Interviewer: A methionine sits in a target loop, with acidic residues nearby. The target is a DUF3828 domain-containing protein from Neisseriaceae, possibly just one domain of it.

Its sequence is: MKKILMGATLALLSLTASAQDPLQSQKLQIVKKIYKNGGDMGVLLNYASRDLKSVFDEDERNTPEGEMGCIDYDVTIQGQDSNPKEIIHSLKTSVTSNGNVLVTFKNLGQRMKLIYVMKCHNGRCLVDDVLEKGKSFKQQVRQCIRG

The starting 65-residue minibinder is: RYVFYKLLKFLLKNHPRMYEEILRIMREKGASDVDDLTPSQYSSIKNIMIDWLRENHPGFKLRHR

Co-folded model of the target and the binder:
């Protein structure tokens, strides 16, 4: 009376793990590149949609001589100063249920929370906006430009 | 570093002698580019530019912190 069985277990764990957003890895990699050195608006612009880039261009074109314009801070760090090591060591990223990227970090002792709005076409994703306390960066800059 | 470069560009266009002074200060700290600055040096030099502009450029303001 031996035996048992070894239940043959075909674990399909990998199938359940692949039920998440198929572009999740790309979205997270874009945001991780933005924060590789503690927050980099140049990297953000390399991954920005045409509409997001246009906001930076509009601000520059509409800035009166002798003024700094409406974009006078770094949206990635939420200010003008940073401790890049603090940002890097506190960075958390995750893809939200609607396909955006939630980012939290600490900078100069303060907690920051951003949502990077992702726009994907044909399997390629770009950053279309950043939400600061739920408010659109594009909208705030455009409102400032209009006066 | 975005704000730092934007301030440098503003100084180069509107106050080139102060632009040169900022470059000299950076060289004294061993930096040939903004990426060579420590966070403390970055903040200090950025504040030098902002404070100087508030005193010497009528109407200069930053809209955000």
């Amino acid at each position: 009376m031996k035996k048992i069985l070894m239940g043959a277990t075909l674990a399909l764990l990998s199938l359940t793990a692949s039920a998440q957003d198929p572009l999740q890895s790309q979205k997270l990699q874009i945001v991780k590149k933005i924060y590789k050195n503690g927050g980099d608006m140049g990297v953000l612009l390399n991954y920005a949609s045409r509409d997001l880039k246009s906001v930076f261009d509009e601000d520059e074109r509409n800035t009166p001589e002798g003024e700094m314009g409406c974009i006078d801070y770094d949206v990635t760090i939420q200010g003008q100063d940073s401790n890049p090591k603090e940002i890097i060591h506190s960075l958390k990223t995750s893809v939200t249920s609607n396909g955006n990227v939630l980012v939290t970090f600490k900078n100069l002792g303060q907690r920051m929370k951003l949502i990077y709005v992702m726009k994907c076409h044909n399997g390629r994703c770009l950053v279309d906006d950043v939400l600061e306390k739920g408010k659109s960066f594009k909208q705030q800059v455009r409102q400032c430009i209009r006066g | 570093r975005y704000v730092f470069y934007k301030l440098l560009k503003f100084l180069l266009k509107n106050h080139p002698r102060m632009y040169e002074e900022i470059l000299r200060i950076m060289r004294e700290k061993g930096a040939s580019d903004v990426d060579d600055l420590t966070p403390s040096q970055y903040s200090s030099i950025k504040n030098i530019m902002i404070d100087w502009l508030r005193e010497n450029h009528p109407g200069f303001k930053l809209r955000h912190r």

How do they meet?

Designer: The binder's first helix and C-terminal loop share that methionine, target Met68, while its third helix reaches target Gln80 and Asp81. All the structures and binding effects we discuss are computed predictions, not measurements.

Interviewer: Take the binder mutations p.Val3Ala + p.Leu7Ala + p.Arg65Asp. Val3 rests against target Tyr73 and Gln80, Leu7 meets target Met68, and Arg65 hydrogen-bonds with target Gln78 and Gln80.

Designer: The variant underperforms the start badly in silico, with no reliable binding arrangement. The alanines may remove needed nonpolar surface, though no mutation is isolated.

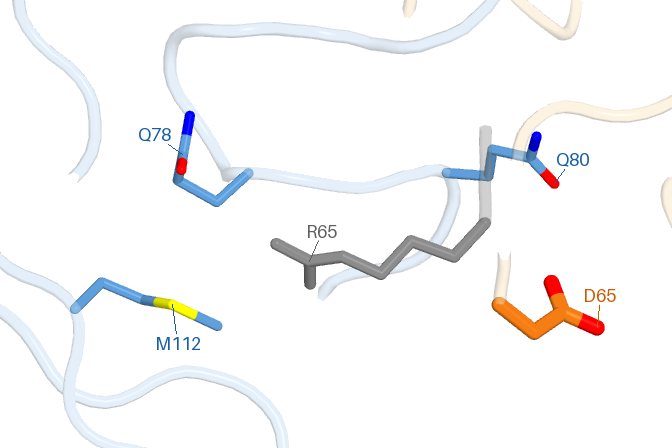
Binder p.Arg65Asp, overlaid on the earlier pose near target Gln78, Gln80 and Met112, with the old side chain gray, the new orange and the target blue. These views use one predicted model apiece and draw its polar contacts as dashes; a bond that most other predictions lack is treated as absent in the text.

Interviewer: What about p.Arg1Tyr + p.Arg63Ser + p.Arg65Val? Arg1 grazes target Asp40 and Asp74. Arg63 salt-bridges target Glu67 and contacts Gly69, Cys70, Asp72 and Cys144, while Arg65 has its hydrogen bonds.

Designer: It ties in silico, so the start stays. Tyr1 finds no lasting partner, Ser63 hydrogen-bonds to target Asp72 and Gln80, and Val65 lies against target Tyr73 and Gln78. The new contacts may offset those lost.

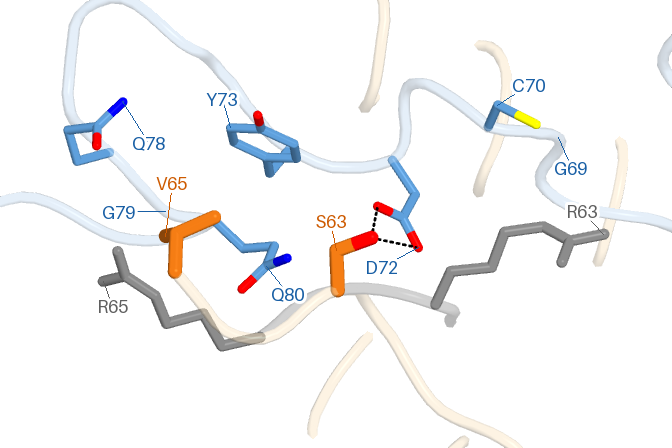
Binder p.Arg63Ser + p.Arg65Val near target Cys70, Asp72, Tyr73, Gln78 and Gln80.

Interviewer: And p.Arg1Gly + p.Leu62Ile + p.Arg65Asp? Alongside those same terminal arginines, this replaces a leucine touching target Met68 and Asp72.

Designer: Again level in silico, and not kept. Gly1 has no stable contact, Ile62 retains only target Asp72, and Asp65 just brushes target Gln80. The terminal arginines seem dispensable here, which points to the alanines in the earlier loss.

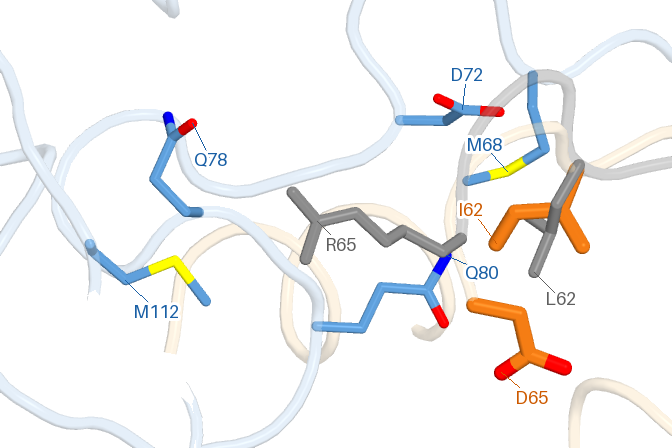
Binder p.Leu62Ile + p.Arg65Asp near target Met68, Asp72, Gln78 and Gln80.

Interviewer: What does p.Leu62Ile do alone, at that contact with target Met68 and Asp72?

Designer: It outperforms the start in silico and becomes the running best. Ile62 keeps both partners. Elsewhere, binder Lys46 settles against target Asp81 and binder His57 against target Gly66, while some contacts lapse. Branching nearer the backbone may steady the binder's loop.

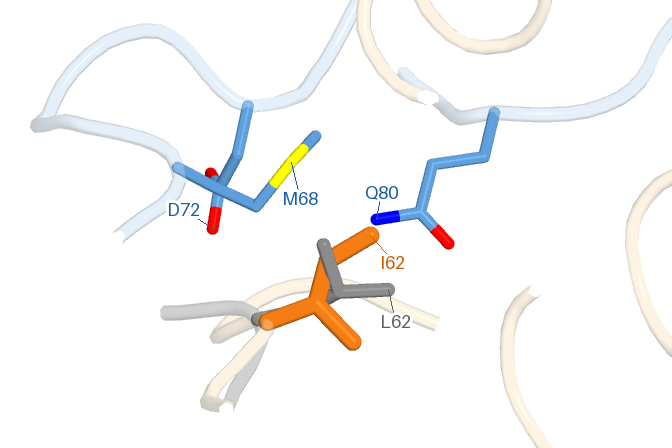
Binder p.Leu62Ile near target Met68, Asp72 and Gln80.

Interviewer: Consider p.Tyr2Phe + p.Lys6Arg + p.Ser43Glu. Tyr2 lies against target Met41, Ile71, Tyr73 and Asp74. Lys6 salt-bridges target Asp59 and hydrogen-bonds to the backbone of Met68 and Ile71. Ser43 skims target Asp81.

Designer: In silico it underperforms heavily and cannot be placed with confidence. Arginine might fit the backbone oxygens poorly, or glutamate might repel target Asp81, but the causes are entangled.

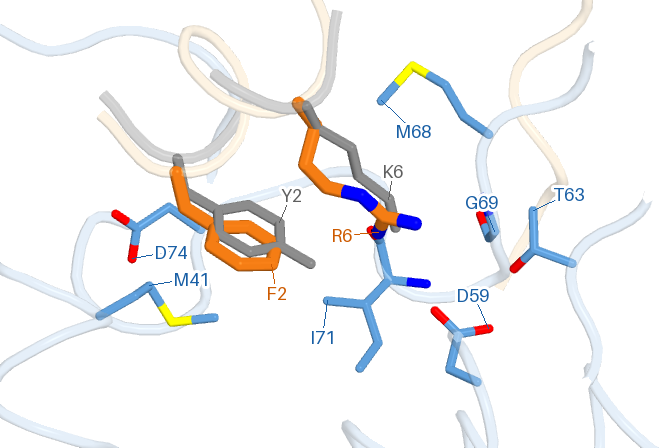
Binder p.Lys6Arg + p.Tyr2Phe near target Met41, Asp59, Met68, Ile71 and Asp74.

Interviewer: How about p.Tyr2Phe + p.Ser44Gln + p.His57Asn? Tyr2 occupies that same patch, Ser44 has no regular partner, and His57 touches target Gly66.

Designer: This variant outperforms in silico, and all three mutations enter the running best. Phe2 preserves the tyrosine's contacts, Gln44 stays free, and Asn57 hydrogen-bonds to the backbone of target Gly66. That bond may help, but credit cannot be assigned. Phe2 alone seems unlikely to explain the previous loss.

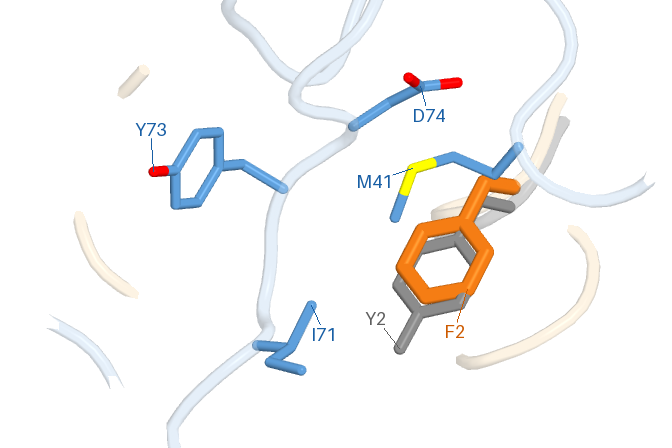
Binder p.Tyr2Phe near target Met41, Ile71, Tyr73 and Asp74.

Interviewer: Now p.Phe2Leu + p.Leu7Gln + p.Tyr42Phe. Phe2 covers the patch around target Met41, Leu7 meets target Met68, and Tyr42 grazes target Gln80 and Asp81.

Designer: It underperforms sharply in silico, leaving no dependable pose. Losing a ring and making a nonpolar contact polar could both contribute.

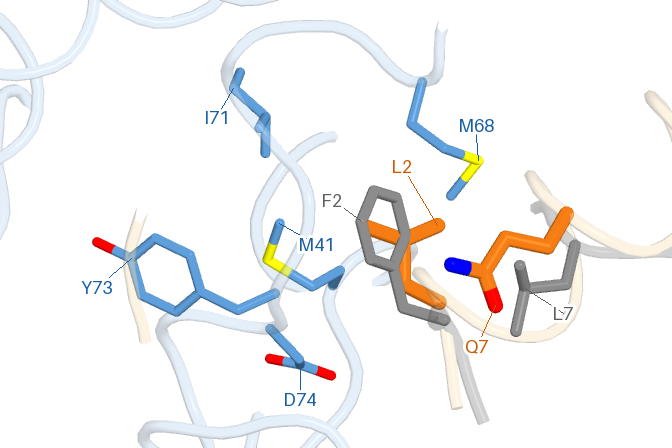
Binder p.Phe2Leu + p.Leu7Gln, overlaid on the earlier pose near target Met41, Met68, Ile71 and Tyr73.

Interviewer: What of p.Pro39Arg, where the proline leans on target Asn83?

Designer: That underperforms in silico, although Arg39 reaches both target Ser82 and Asn83. The contacts don't explain it; perhaps proline's rigidity suits this part of the third helix.

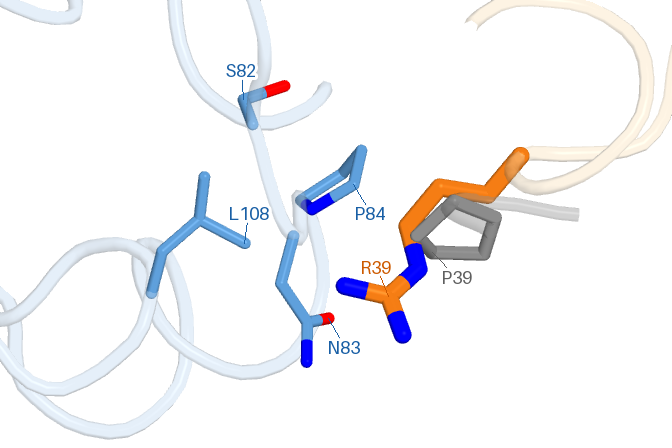
Binder p.Pro39Arg near target Ser82, Asn83 and Pro84.

Interviewer: And p.Glu55Lys, at a third-helix position with no lasting target contact?

Designer: A draw in silico, so Glu55 stays. Lys55 finds no partner either, and binder Pro39 slips off target Asn83. A positive charge probably offers little without an acid in reach.

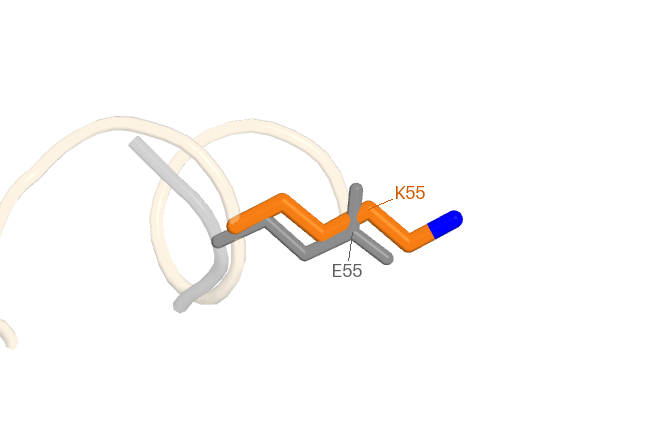
Binder p.Glu55Lys, with no target residue close enough to draw.

Interviewer: Take p.Lys6Phe + p.Phe10Tyr + p.Tyr42Trp. Lys6 bonds to the backbone of target Met68 and Ile71, Phe10 lies along target Gly66, Glu67 and Met68, and Tyr42 skims target Gln80 and Asp81.

Designer: By a wide margin, it underperforms in silico, and its placement is uncertain. A phenyl ring cannot donate the lysine's hydrogen bonds, though the other enlargements may also hurt.

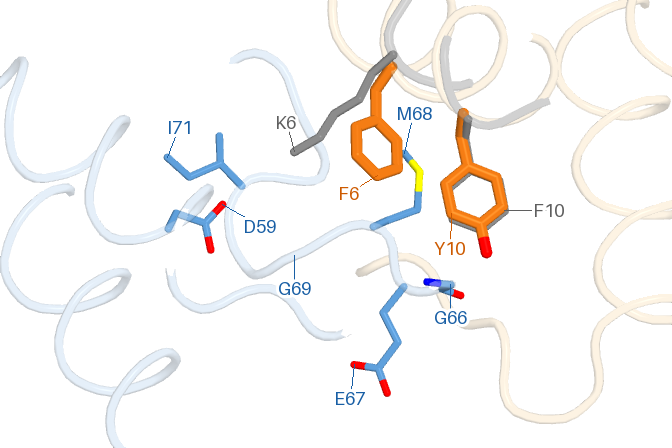
Binder p.Lys6Phe + p.Phe10Tyr, overlaid on the earlier pose near target Gly66, Glu67, Met68 and Ile71.

Interviewer: What about p.Phe2Leu by itself, replacing the ring against target Met41, Ile71, Tyr73 and Asp74?

Designer: Even alone it underperforms severely in silico, with no trustworthy pose, so it could account for the earlier loss that included it. The patch seems to need a broad, flat ring.

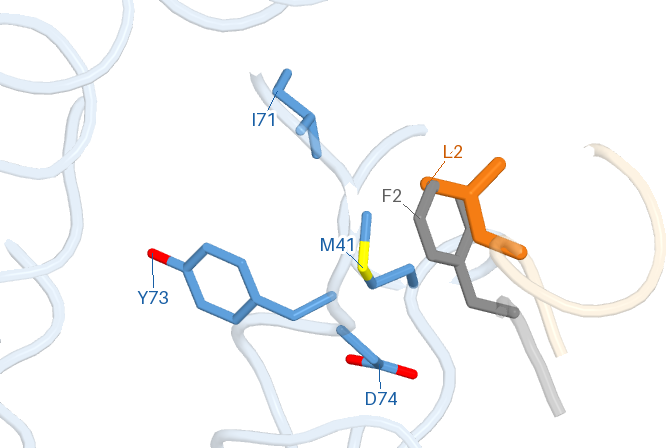
Binder p.Phe2Leu near target Met41, Ile71, Tyr73 and Asp74.

Interviewer: Then p.Arg63Met? Arg63 now salt-bridges target Asp72, bonds to the backbone of target Cys70, and uses its own backbone to bind target Asp72 and Gln80.

Designer: The variant underperforms greatly in silico. Met63 keeps only the backbone bond to target Asp72. That carboxylate probably wants a polar partner, which the earlier serine could supply and methionine cannot.

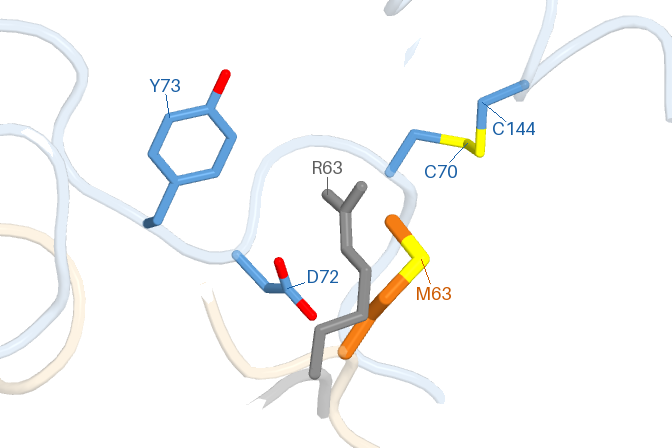
Binder p.Arg63Met near target Cys70, Asp72, Tyr73 and Cys144.

Interviewer: How does p.Phe10Ile fare, where the ring runs along target Gly66, Glu67 and Met68?

Designer: It outperforms by a large margin in silico and is the new running best. Ile10 keeps all those partners, binder Asn14 gains a hydrogen bond to target Glu65, and binder Ile62 regains target Met68. A compact nonpolar side chain may let the target loop nestle closer.

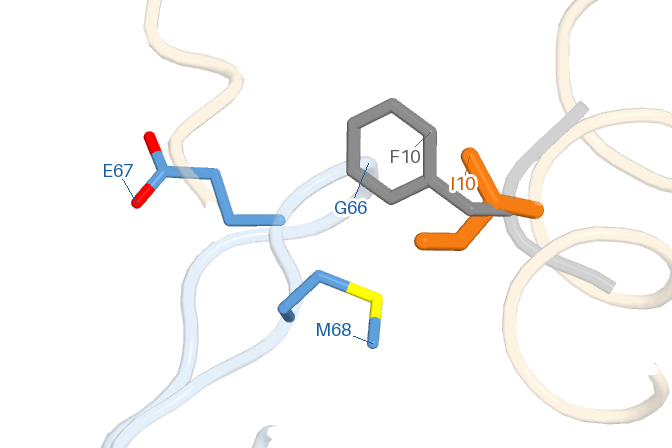
Binder p.Phe10Ile near target Gly66, Glu67 and Met68.

Interviewer: And p.Arg63Thr, replacing the arginine that engages target Cys70, Asp72 and Gln80?

Designer: It holds even in silico, and Arg63 remains. Thr63 keeps the backbone bonds to target Asp72 and Gln80, and its hydroxyl bonds to Asp72. As with serine, a short donor apparently stands in for the charge.

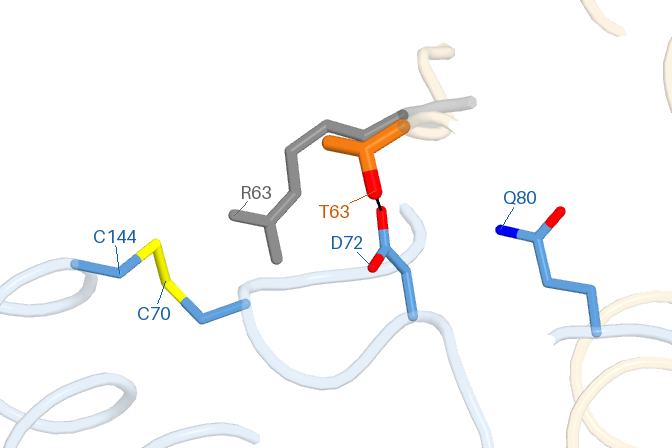
Binder p.Arg63Thr near target Cys70, Asp72 and Gln80.

Interviewer: What happens with p.Ile10His, at the contact with target Gly66, Glu67 and Met68?

Designer: In silico, it underperforms dramatically. His10 touches only target Gly66, and binder Asn57 loses its bond to that glycine. A polar ring is probably a poor cover for target Met68.

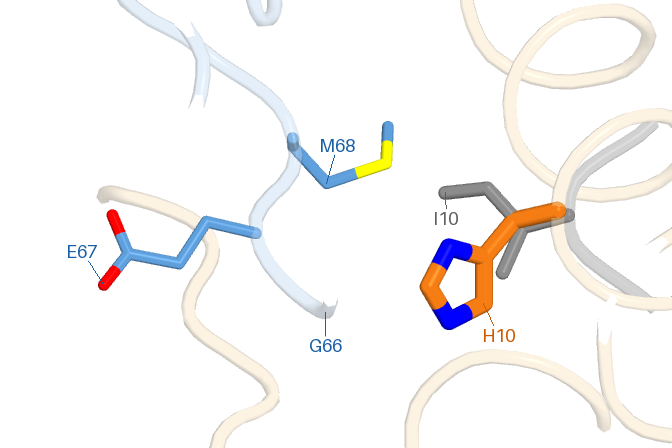
Binder p.Ile10His near target Gly66, Glu67 and Met68.

Interviewer: Consider p.Ile10Ser + p.Pro39Leu + p.Arg65Gln. Ile10 lines that same loop, Pro39 meets target Asn83, and Arg65 rests on target Tyr73 and Gln80.

Designer: This combination strongly underperforms in silico. Ser10 hydrogen-bonds to target Gly66 but leaves Glu67 and Met68. Leu39 retains target Asn83, and Gln65 only target Gln80. The serine's lost contacts echo histidine's, although the other mutations may share the blame.

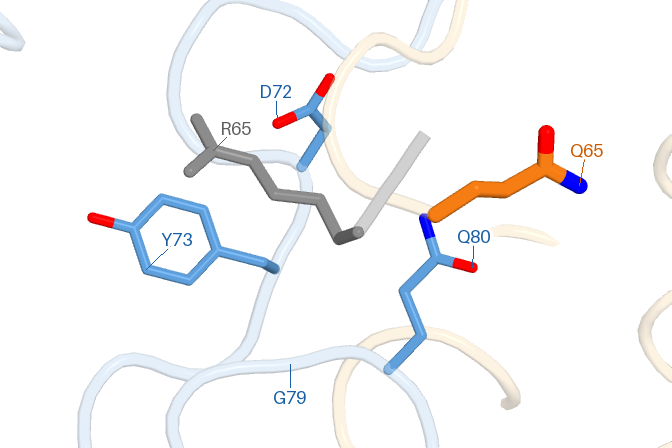
Binder p.Arg65Gln near target Asp72, Tyr73, Gly79 and Gln80.

Interviewer: What about p.Phe2Ile, at the ring touching target Met41, Ile71, Tyr73 and Asp74?

Designer: It underperforms in silico. Ile2 holds target Met41 and Asp74 but loses Ile71 and Tyr73. As with leucine, being nonpolar seems insufficient without the ring's reach.

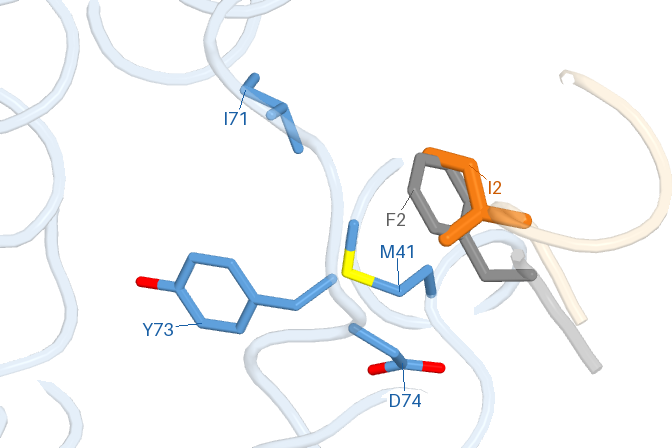
Binder p.Phe2Ile near target Met41, Ile71, Tyr73 and Asp74.

Interviewer: And p.Val34Pro, in a binder loop with no stable target contact?

Designer: The two are on a par in silico, and Val34 stays. Pro34 also remains clear of the target, and the loop presumably accommodates it.

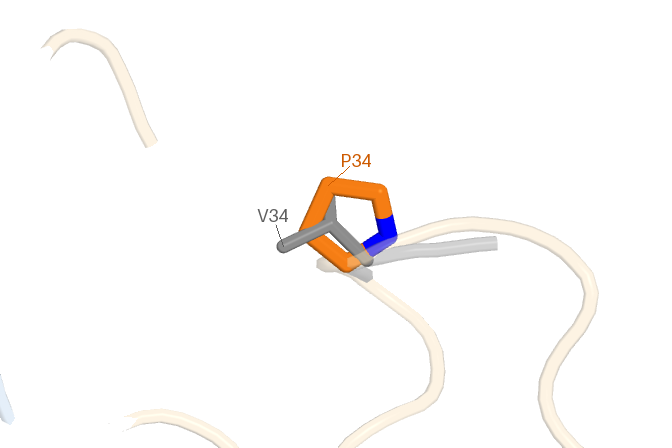
Binder p.Val34Pro, with no target residue near enough to show.

Interviewer: Take p.Tyr42Trp + p.Lys46Ala + p.Arg63Gln. Tyr42 brushes target Gln80 and Asp81, Lys46 touches both and salt-bridges Asp81, and Arg63 engages target Cys70, Asp72 and Gln80.

Designer: It underperforms steeply in silico. Trp42 merely grazes target Ser82, Ala46 scarcely reaches target Asp81, and Gln63 keeps just the backbone bond to target Asp72. Losing both salt bridges is a plausible cause, though neither is isolated here.

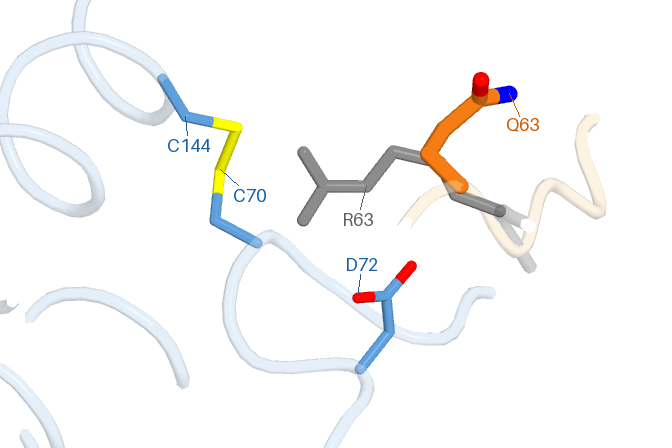
Binder p.Arg63Gln near target Cys70, Asp72 and Cys144.

Interviewer: Which design comes out best overall?

Designer: The one carrying p.Tyr2Phe + p.Phe10Ile + p.Ser44Gln + p.His57Asn + p.Leu62Ile. It far outperforms the start in silico, with a confidently predicted interface.

Its sequence is: RFVFYKLLKILLKNHPRMYEEILRIMREKGASDVDDLTPSQYSQIKNIMIDWLRENNPGFKIRHR

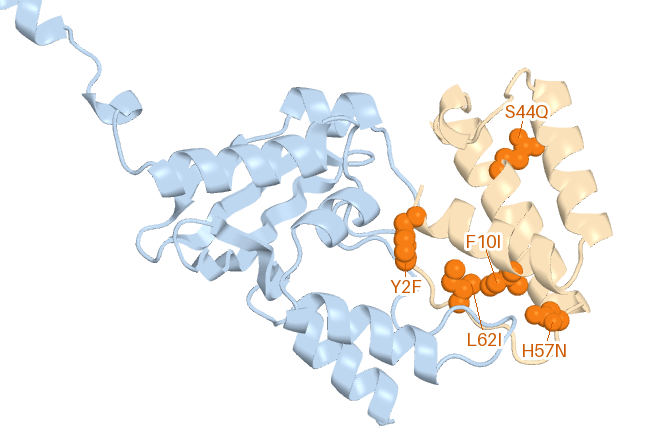
The whole final complex, with the target pale blue, the binder pale orange and the side chains that differ from the start as orange spheres.

Interviewer: So what does this target want from a binder?

Designer: The predictions favor nonpolar cover for target Met68, supplied by binder Leu7, Ile10, Phe60 and Ile62. Isoleucine beats phenylalanine at binder position 10 and leucine at 62. Binder position 2 does best with an aromatic ring against target Met41, Ile71 and Tyr73, with binder Val3 alongside.

Polar contacts surround this core. Binder position 63 favors a side chain that bonds to target Asp72, such as arginine or threonine. Binder Lys6 and Asn57 bond to the target loop's backbone, Lys13 and Asn14 meet target Glu65, and Lys46 pairs with target Asp81, though none of these is tested alone.

On the binder, the predictions argue against leucine or isoleucine at 2, histidine and probably other polar residues at 10, arginine at 39 and methionine at 63. Replacing Val3, Lys6, Leu7 or Lys46 looks risky, on evidence from combined mutations only. Binder positions 1, 34, 55 and, less certainly, 65 appear to leave room for change.